User: The target is an archaeal DUF211 domain-containing protein: MGETTTTVRIRRLVLDVLKPHQPRMDVLAYAVAELAGVNSVNLTRTETDSSTEGIVVTIVGDNLIYKDIENVLRDYGSSIHSVDEVVAGEQIIDSVALPDEEER

The starting nanobody, numbered sequentially, is: QVQLQESGGGLVQPGGSLRLSCAASGFPLDYPHMYWVRQAPEKGLEWVSVINVFENERYYADSVKGRFTVSRDNAKNTLYLQMNSLKPEDAAQYYCAKFRYAGGELELDVRGQGTQVTVSS

Modelled complex:
């Protein structure tokens, strides 16, 4: 049993993010990864100064909700400087019944 | 697995004080904003207090401002609510809670079983 539904969703985001030194990178990664629709998250530090860190946040999943990601980042004191990559795609779930199979 | 356990409730006289504790397991408390909420008999869930991950922003419902203080000890993975000048209307089951974003809105994610605060009349 399956479905013939096709759904276009955001599958991958790469974000350039400014983060305070606290909380730690693993804390922030954990918070983003627990969002529904997120399969994996990578945080890589690109630069650091006395008060902040520049990081690249790579998010992969089945249904990425940008506003939820933005809200989590904001709650942890971080801000998105730029969205460097977006991948959108279909999720096709096959179904057992097709319209042309019901011909008379 | 993520769990929260509240403790410190009890029976107190009007004007008295209690200190509630919330122990987290399965995640470090230094991750999220943490909330205190309460539910009185025959009433819905009422927001009481929130503290952010940095401990520099603390907010309270108008009904408890000046009487309640939220704090956290991230090294002990514990959230606290100091309740002073308790009133009969403060009697409720108290919960610590973690919320999450879903579809752009906050939803209750995790709470414990709660701890009962009773204020004698």
């Amino acid at each position: 049993m399956g479905e013939t539904t096709t759904t276009v969703r955001i599958r991958r985001l790469v974000l350039d993010v400014l983060k305070p030194h606290q909380p730690r990178m693993d804390v922030l990664a954990y918070a983003v990864a627990e969002l529904a629709g997120v399969n994996s998250v990578n945080l890589t530090r690109t630069e650091t100064d006395s008060s902040t860190e520049g990081i690249v946040v790579t998010i992969v999943g089945d249904n990425l909700i940008y506003k939820d990601i933005e809200n989590v980042l904001r709650d942890y004191g971080s801000s998105i400087h730029s969205v460097d990559e977006v991948v959108a795609g279909e999720q096709i779930i096959d179904s057992v019944a097709l319209p042309d199979e019901e011909e008379r | 697995q993520v769990q929260l356990q509240e403790s410190g409730g009890g029976l107190v006289q009007p004007g008295g004080s209690l200190r509630l504790s919330c122990a987290a397991s399965g995640f470090p408390l230094d991750y999220p904003h943490m909330y205190w909420v309460r539910q009185a008999p025959e009433k819905g869930l009422e927001w009481v207090s929130v503290i952010n991950v940095f401990e520099n922003e603390r907010y309270y419902a108008d009904s408890v401002k000046g009487r309640f203080t939220v704090s956290r000890d991230n090294a002990k993975n514990t959230l606290y609510l100091q309740m002073n000048s308790l009133k009969p209307e403060d009697a409720a089951q108290y919960y610590c809670a973690k919320f999450r974003y879903a579809g752009g809105e906050l939803e209750l994610d995790v709470r414990g079983q709660g701890t009962q605060v009773t204020v004698s009349s």

Model: All structures and binding effects here are computational predictions, with no experimental measurements behind them.

User: What do P32Y and H33N do in the binder's CDR1?

Model: Computed binding goes up, making this the working design. P32 only grazes target Y76, whereas Y32 lies against target E34 and hydrogen-bonds to it. N33 loses most of the histidine's contact with target D75, and binder Y31 gains a hydrogen bond to target R24. Either replacement could account for the gain.

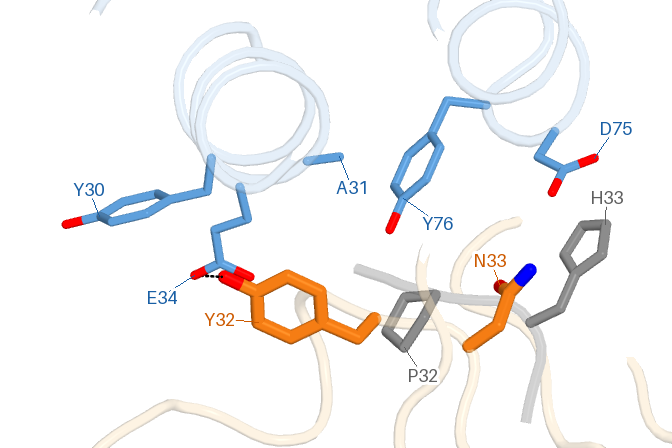
P32Y and H33N near target E34, D75 and Y76, with old side chains gray, new ones orange and target residues blue. These views use one predicted model apiece and draw its polar contacts as dashes; some don't hold up in repeat predictions, and the text doesn't count them.

User: What about Y31W with K98Y?

Model: Predicted affinity falls sharply. In the working design, Y31 hydrogen-bonds to target R24 and D26, while K98 in CDR3 forms a salt bridge with target E34. The variant has no reliable pose, so crowding by tryptophan and loss of the charge pair are only possible explanations.

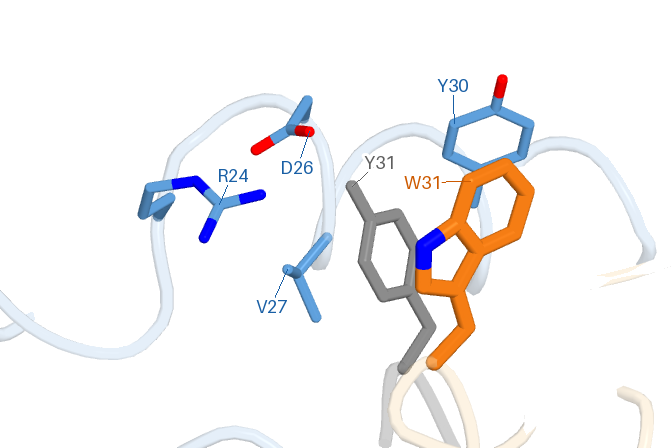
Y31W overlaid on the earlier pose, beside target R24, D26, V27 and Y30.

User: And F54P, R100Y and G103M?

Model: This design is predicted to bind far worse and cannot be placed with confidence. Beforehand, F54 rests against target Q22 and P23, R100 skims target E34 and A36, and the G103 backbone hydrogen-bonds to target D68. Adding proline or removing glycine might distort these loops.

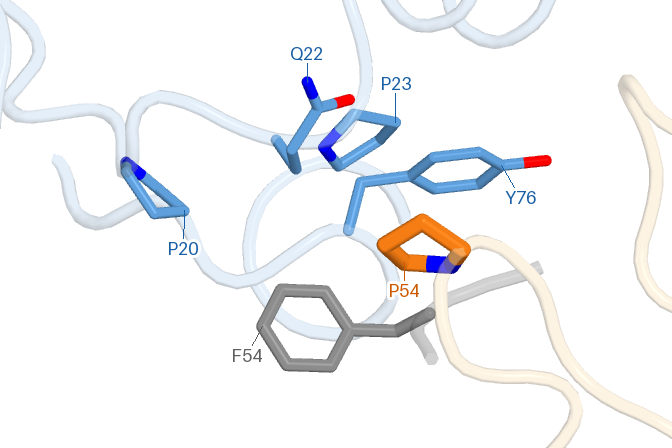
F54P overlaid on the earlier pose, near target P20, Q22, P23 and Y76.

User: How do Y31F, Y32F and N52K fare?

Model: They are predicted to stabilize the complex greatly, and all enter the working design. F31 gives up the hydroxyl's hydrogen bonds but stays against target D26, V27 and Y30. F32 loses its hydrogen bond to target E34 and adds contact with target Y30. In CDR2, N52 has no steady partner, whereas the longer, positive K52 forms a salt bridge with target D75. Both packing and charge pairing may contribute.

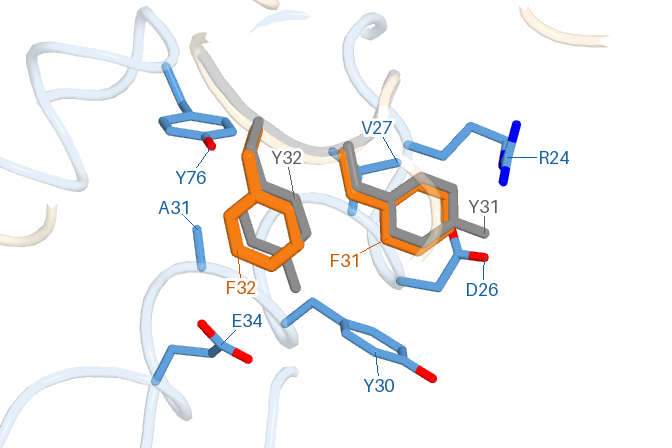
Y31F and Y32F beside target D26, V27, Y30 and E34.

User: What happens with F32Y and F54Q?

Model: Computed binding goes down. Y32 recovers the hydrogen bond to target E34 but leaves target Y30. Q54 keeps the phenylalanine's contacts with target Y76 and G77 but misses P20. Both give up packing, which the hydrogen bond apparently does not repay.

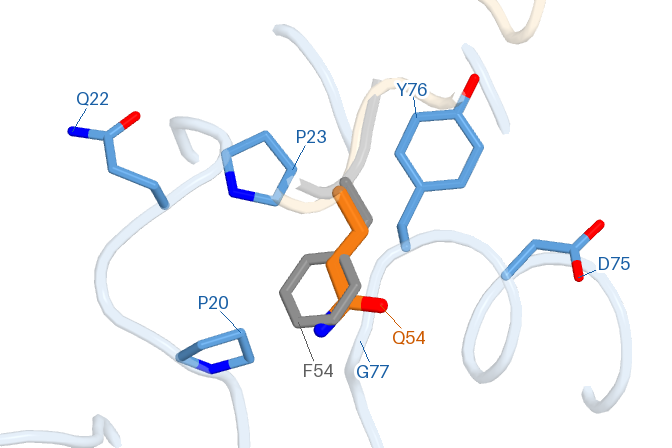
F54Q near target P20, Y76 and G77.

User: What about F31Y, N56G and E57R?

Model: Predicted affinity is about the same, so the working design stands. Y31 adds hydrogen bonds to target R24 and D26, while binder Y101 loses one to target D75. CDR2 positions 56 and 57 have no lasting target contact before or after.

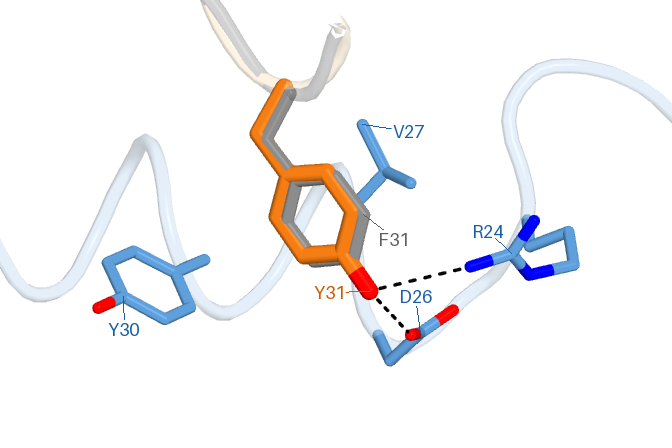
F31Y beside target R24, D26, V27 and Y30.

User: And K98R with Y101I, in CDR3?

Model: The pair is predicted to destabilize the complex. R98 preserves the salt bridge to target E34. I101 still meets target D68, N71 and V72, but loses the tyrosine's packing and hydrogen bond with D75. That makes the shorter, nonpolar isoleucine the likelier cause, though it is not tested alone.

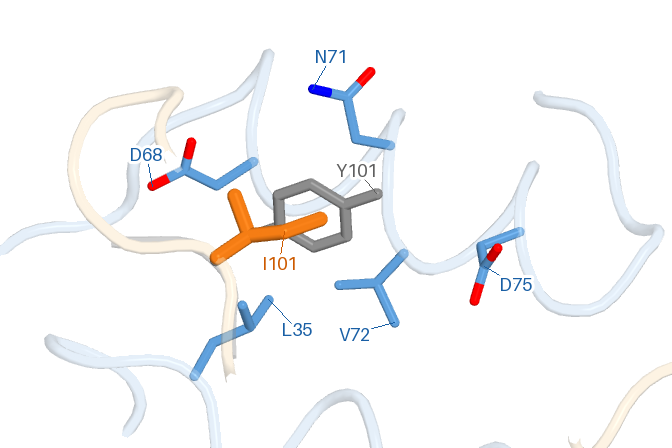
Y101I against target D68, N71, V72 and D75.

User: What do F31S, N33Y and K98R do?

Model: Computed binding drops steeply, and no dependable pose emerges. Serine is probably too small to replace the F31 ring against target D26, V27 and Y30. Tyrosine might also crowd the spot where N33 lightly meets target D75 and Y76.

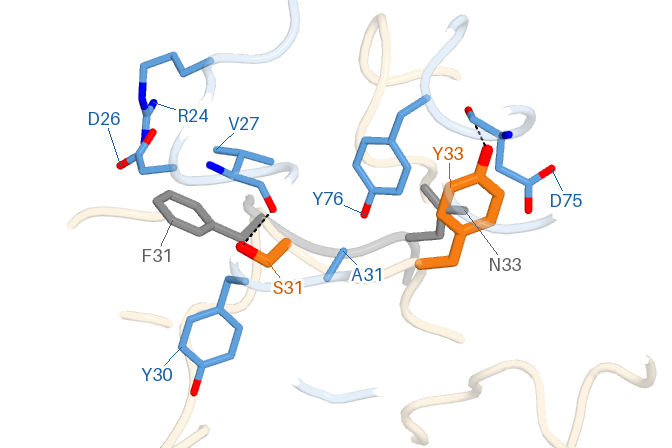
F31S and N33Y with target V27, Y30, D75 and Y76.

User: How about F31H and D109N?

Model: This design is predicted to bind worse. H31 keeps target V27 and the backbone hydrogen bond to target Y76, but loses packing with D26 and Y30. N109 removes a negative charge close to target E34, yet any relief seems outweighed by the smaller, more polar ring at 31.

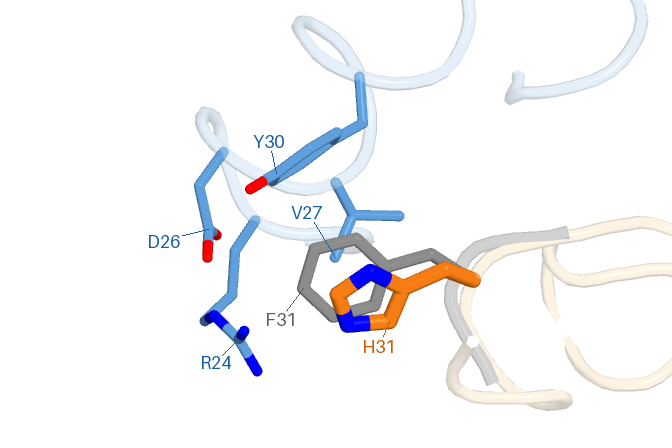
F31H near target D26, V27 and Y30.

User: What does F31Y do alone?

Model: Computed binding is essentially unchanged, and F31 stays. Tyrosine keeps the same packing and adds hydrogen bonds to target R24 and D26, while binder R100 loses one to the backbone of target E34. The shared ring appears to matter most, perhaps because the hydroxyl merely exchanges bonds to water for bonds to protein.

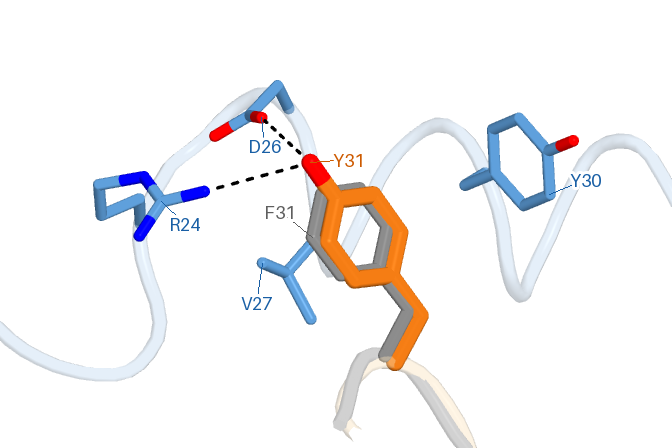
F31Y with target R24, D26, V27 and Y30.

User: And K52Y, G104V and D109E?

Model: Predicted affinity falls a long way. Y52 hardly reaches target D75, so the salt bridge disappears. V104 touches target K67 but lacks the glycine's backbone hydrogen bond to target D68, and E109 leaves a negative charge beside target E34. Losing those links to the aspartates plausibly explains the fall.

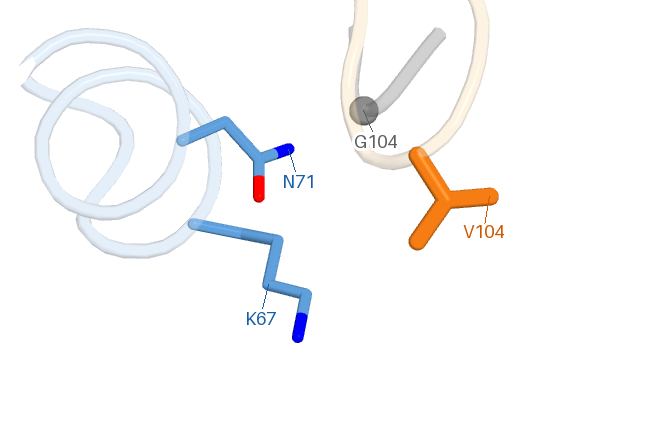
G104V near target K67 and N71, with the old binder overlaid on the new pose.

User: What happens with F32L?

Model: Predicted affinity rises, and L32 joins the working design. Leucine keeps the phenylalanine's contacts with target Y30 and E34 and also reaches target A31. As the only replacement, it earns the credit, probably because its branched side chain fits this helix surface more closely than a flat ring.

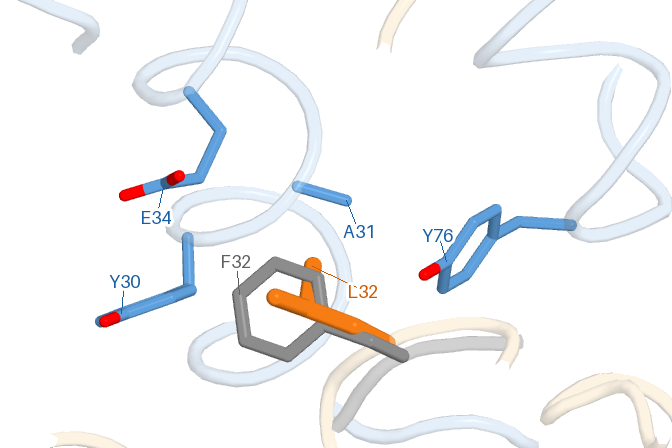
F32L against target Y30, A31 and E34.

User: How do L32Y, K52N and F54Y fare?

Model: They are predicted to destabilize the complex severely. Y32 hydrogen-bonds to target E34 but loses Y30 and A31, and N52 drops the salt bridge to target D75. Y54 shifts from target P20, Y76 and G77 toward Q22 and P23, hydrogen-bonding to Q22 and the R24 backbone. The new bonds seem a poor exchange for the packing and charge pair.

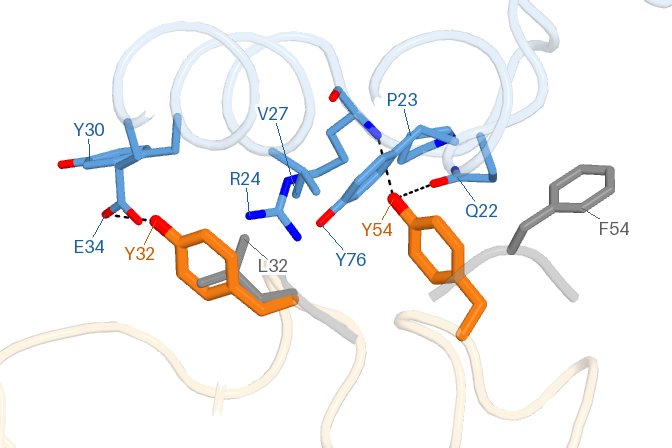
F54Y and L32Y near target Q22, P23, Y30 and E34, with the old binder overlaid on the new pose.

User: What about F27L, F54T and R100M?

Model: Computed binding goes far down. L27 and M100 turn glancing contacts into packing, on target Y30 and around target E34 respectively. However, the small T54 retains only target Y76, binder L32 loses target Y30 and A31, and binder Y101 loses its hydrogen bond to target D75. The cost may be spread across the interface.

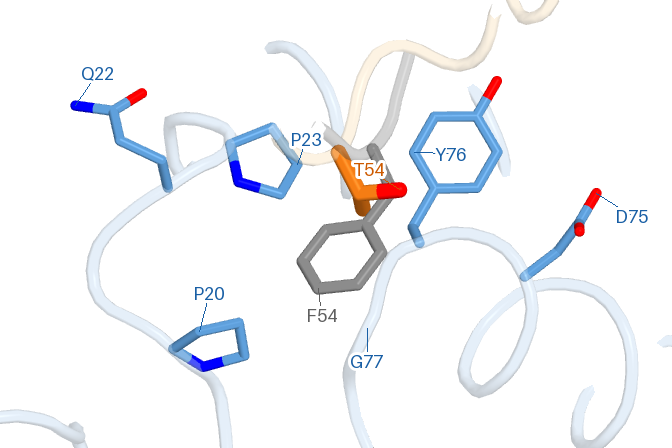
F54T near target P20, Y76 and G77.

User: And F31V, L32I and A102K?

Model: The design is predicted to bind much worse. V31 no longer reaches target D26, and I32 holds target Y30 but loses A31 and E34. K102, like the alanine, only brushes target D68. Side chains that branch next to the backbone may cover this helix poorly from CDR1.

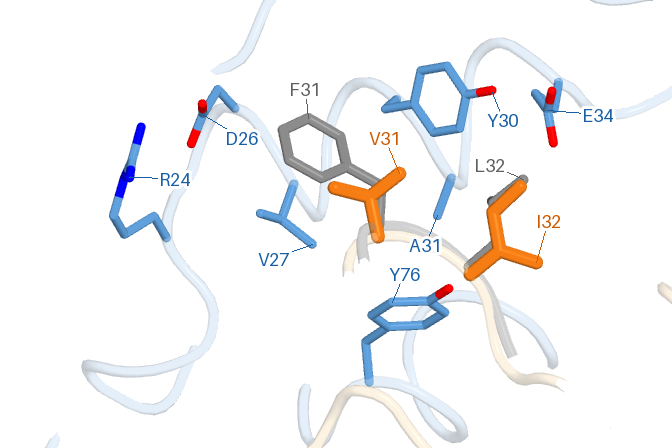
F31V and L32I beside target D26, Y30, A31 and E34.

User: What do V53W and D109H do?

Model: Predicted affinity falls substantially. W53 keeps the valine's contacts with target P23 and Y76 and adds a hydrogen bond to the target D75 backbone. H109 replaces a like-charge encounter with packing on target E34. But binder F31 shifts off target D26 and Y30 toward P23, and binder L32 loses target A31, suggesting that the added bulk displaces CDR1.

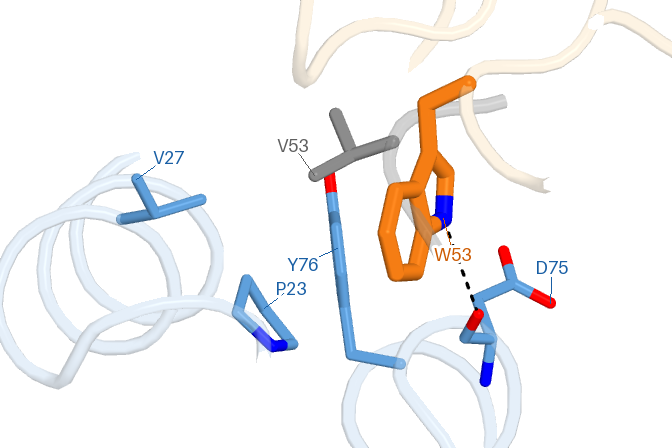
V53W near target P23, D75 and Y76.

User: How about P28D, F31H and F54L?

Model: Together they are predicted to destabilize the complex strongly. D28 loses the proline's faint contact with target Y30, H31 loses target D26, and L54 loses target P20. Thinner packing at both phenylalanine sites is a likely cause, though the effects cannot be separated.

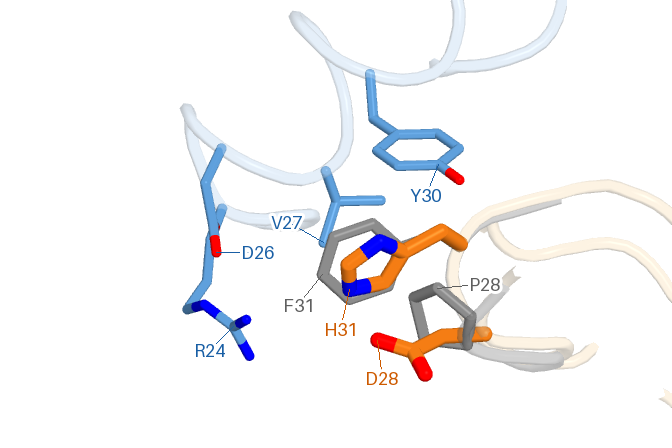
F31H and P28D beside target D26, V27 and Y30.

User: Which design is best overall, and what does this target want?

Model: The best carries Y31F, P32L, H33N and N52K and is predicted to bind far better than the start, with a confidently modelled interface: QVQLQESGGGLVQPGGSLRLSCAASGFPLDFLNMYWVRQAPEKGLEWVSVIKVFENERYYADSVKGRFTVSRDNAKNTLYLQMNSLKPEDAAQYYCAKFRYAGGELELDVRGQGTQVTVSS

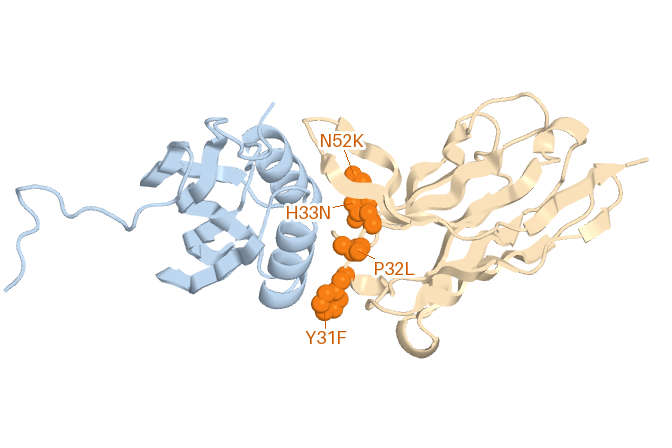
The final complex, with the target pale blue, the binder pale orange and side chains that differ from the start as orange spheres.

In CDR1, the predictions favor phenylalanine or tyrosine at 31, over target D26, V27 and Y30, and leucine at 32, against target Y30, A31 and E34. In CDR2, they favor K52 paired with target D75, a compact V53, and F54 spanning target P20, Y76 and G77. In CDR3, the best design retains K98 opposite target E34, Y101 along the target helix from D68 to D75, and G103 and G104, whose backbones hydrogen-bond to target D68.

Most of these preferences are inferred from combined replacements. With that caution, the predictions argue against shrinking binder positions 31, 54 or 101, enlarging 53, removing the positive charges at 52 and 98, replacing the two glycines, or sacrificing close packing for extra hydrogen bonds.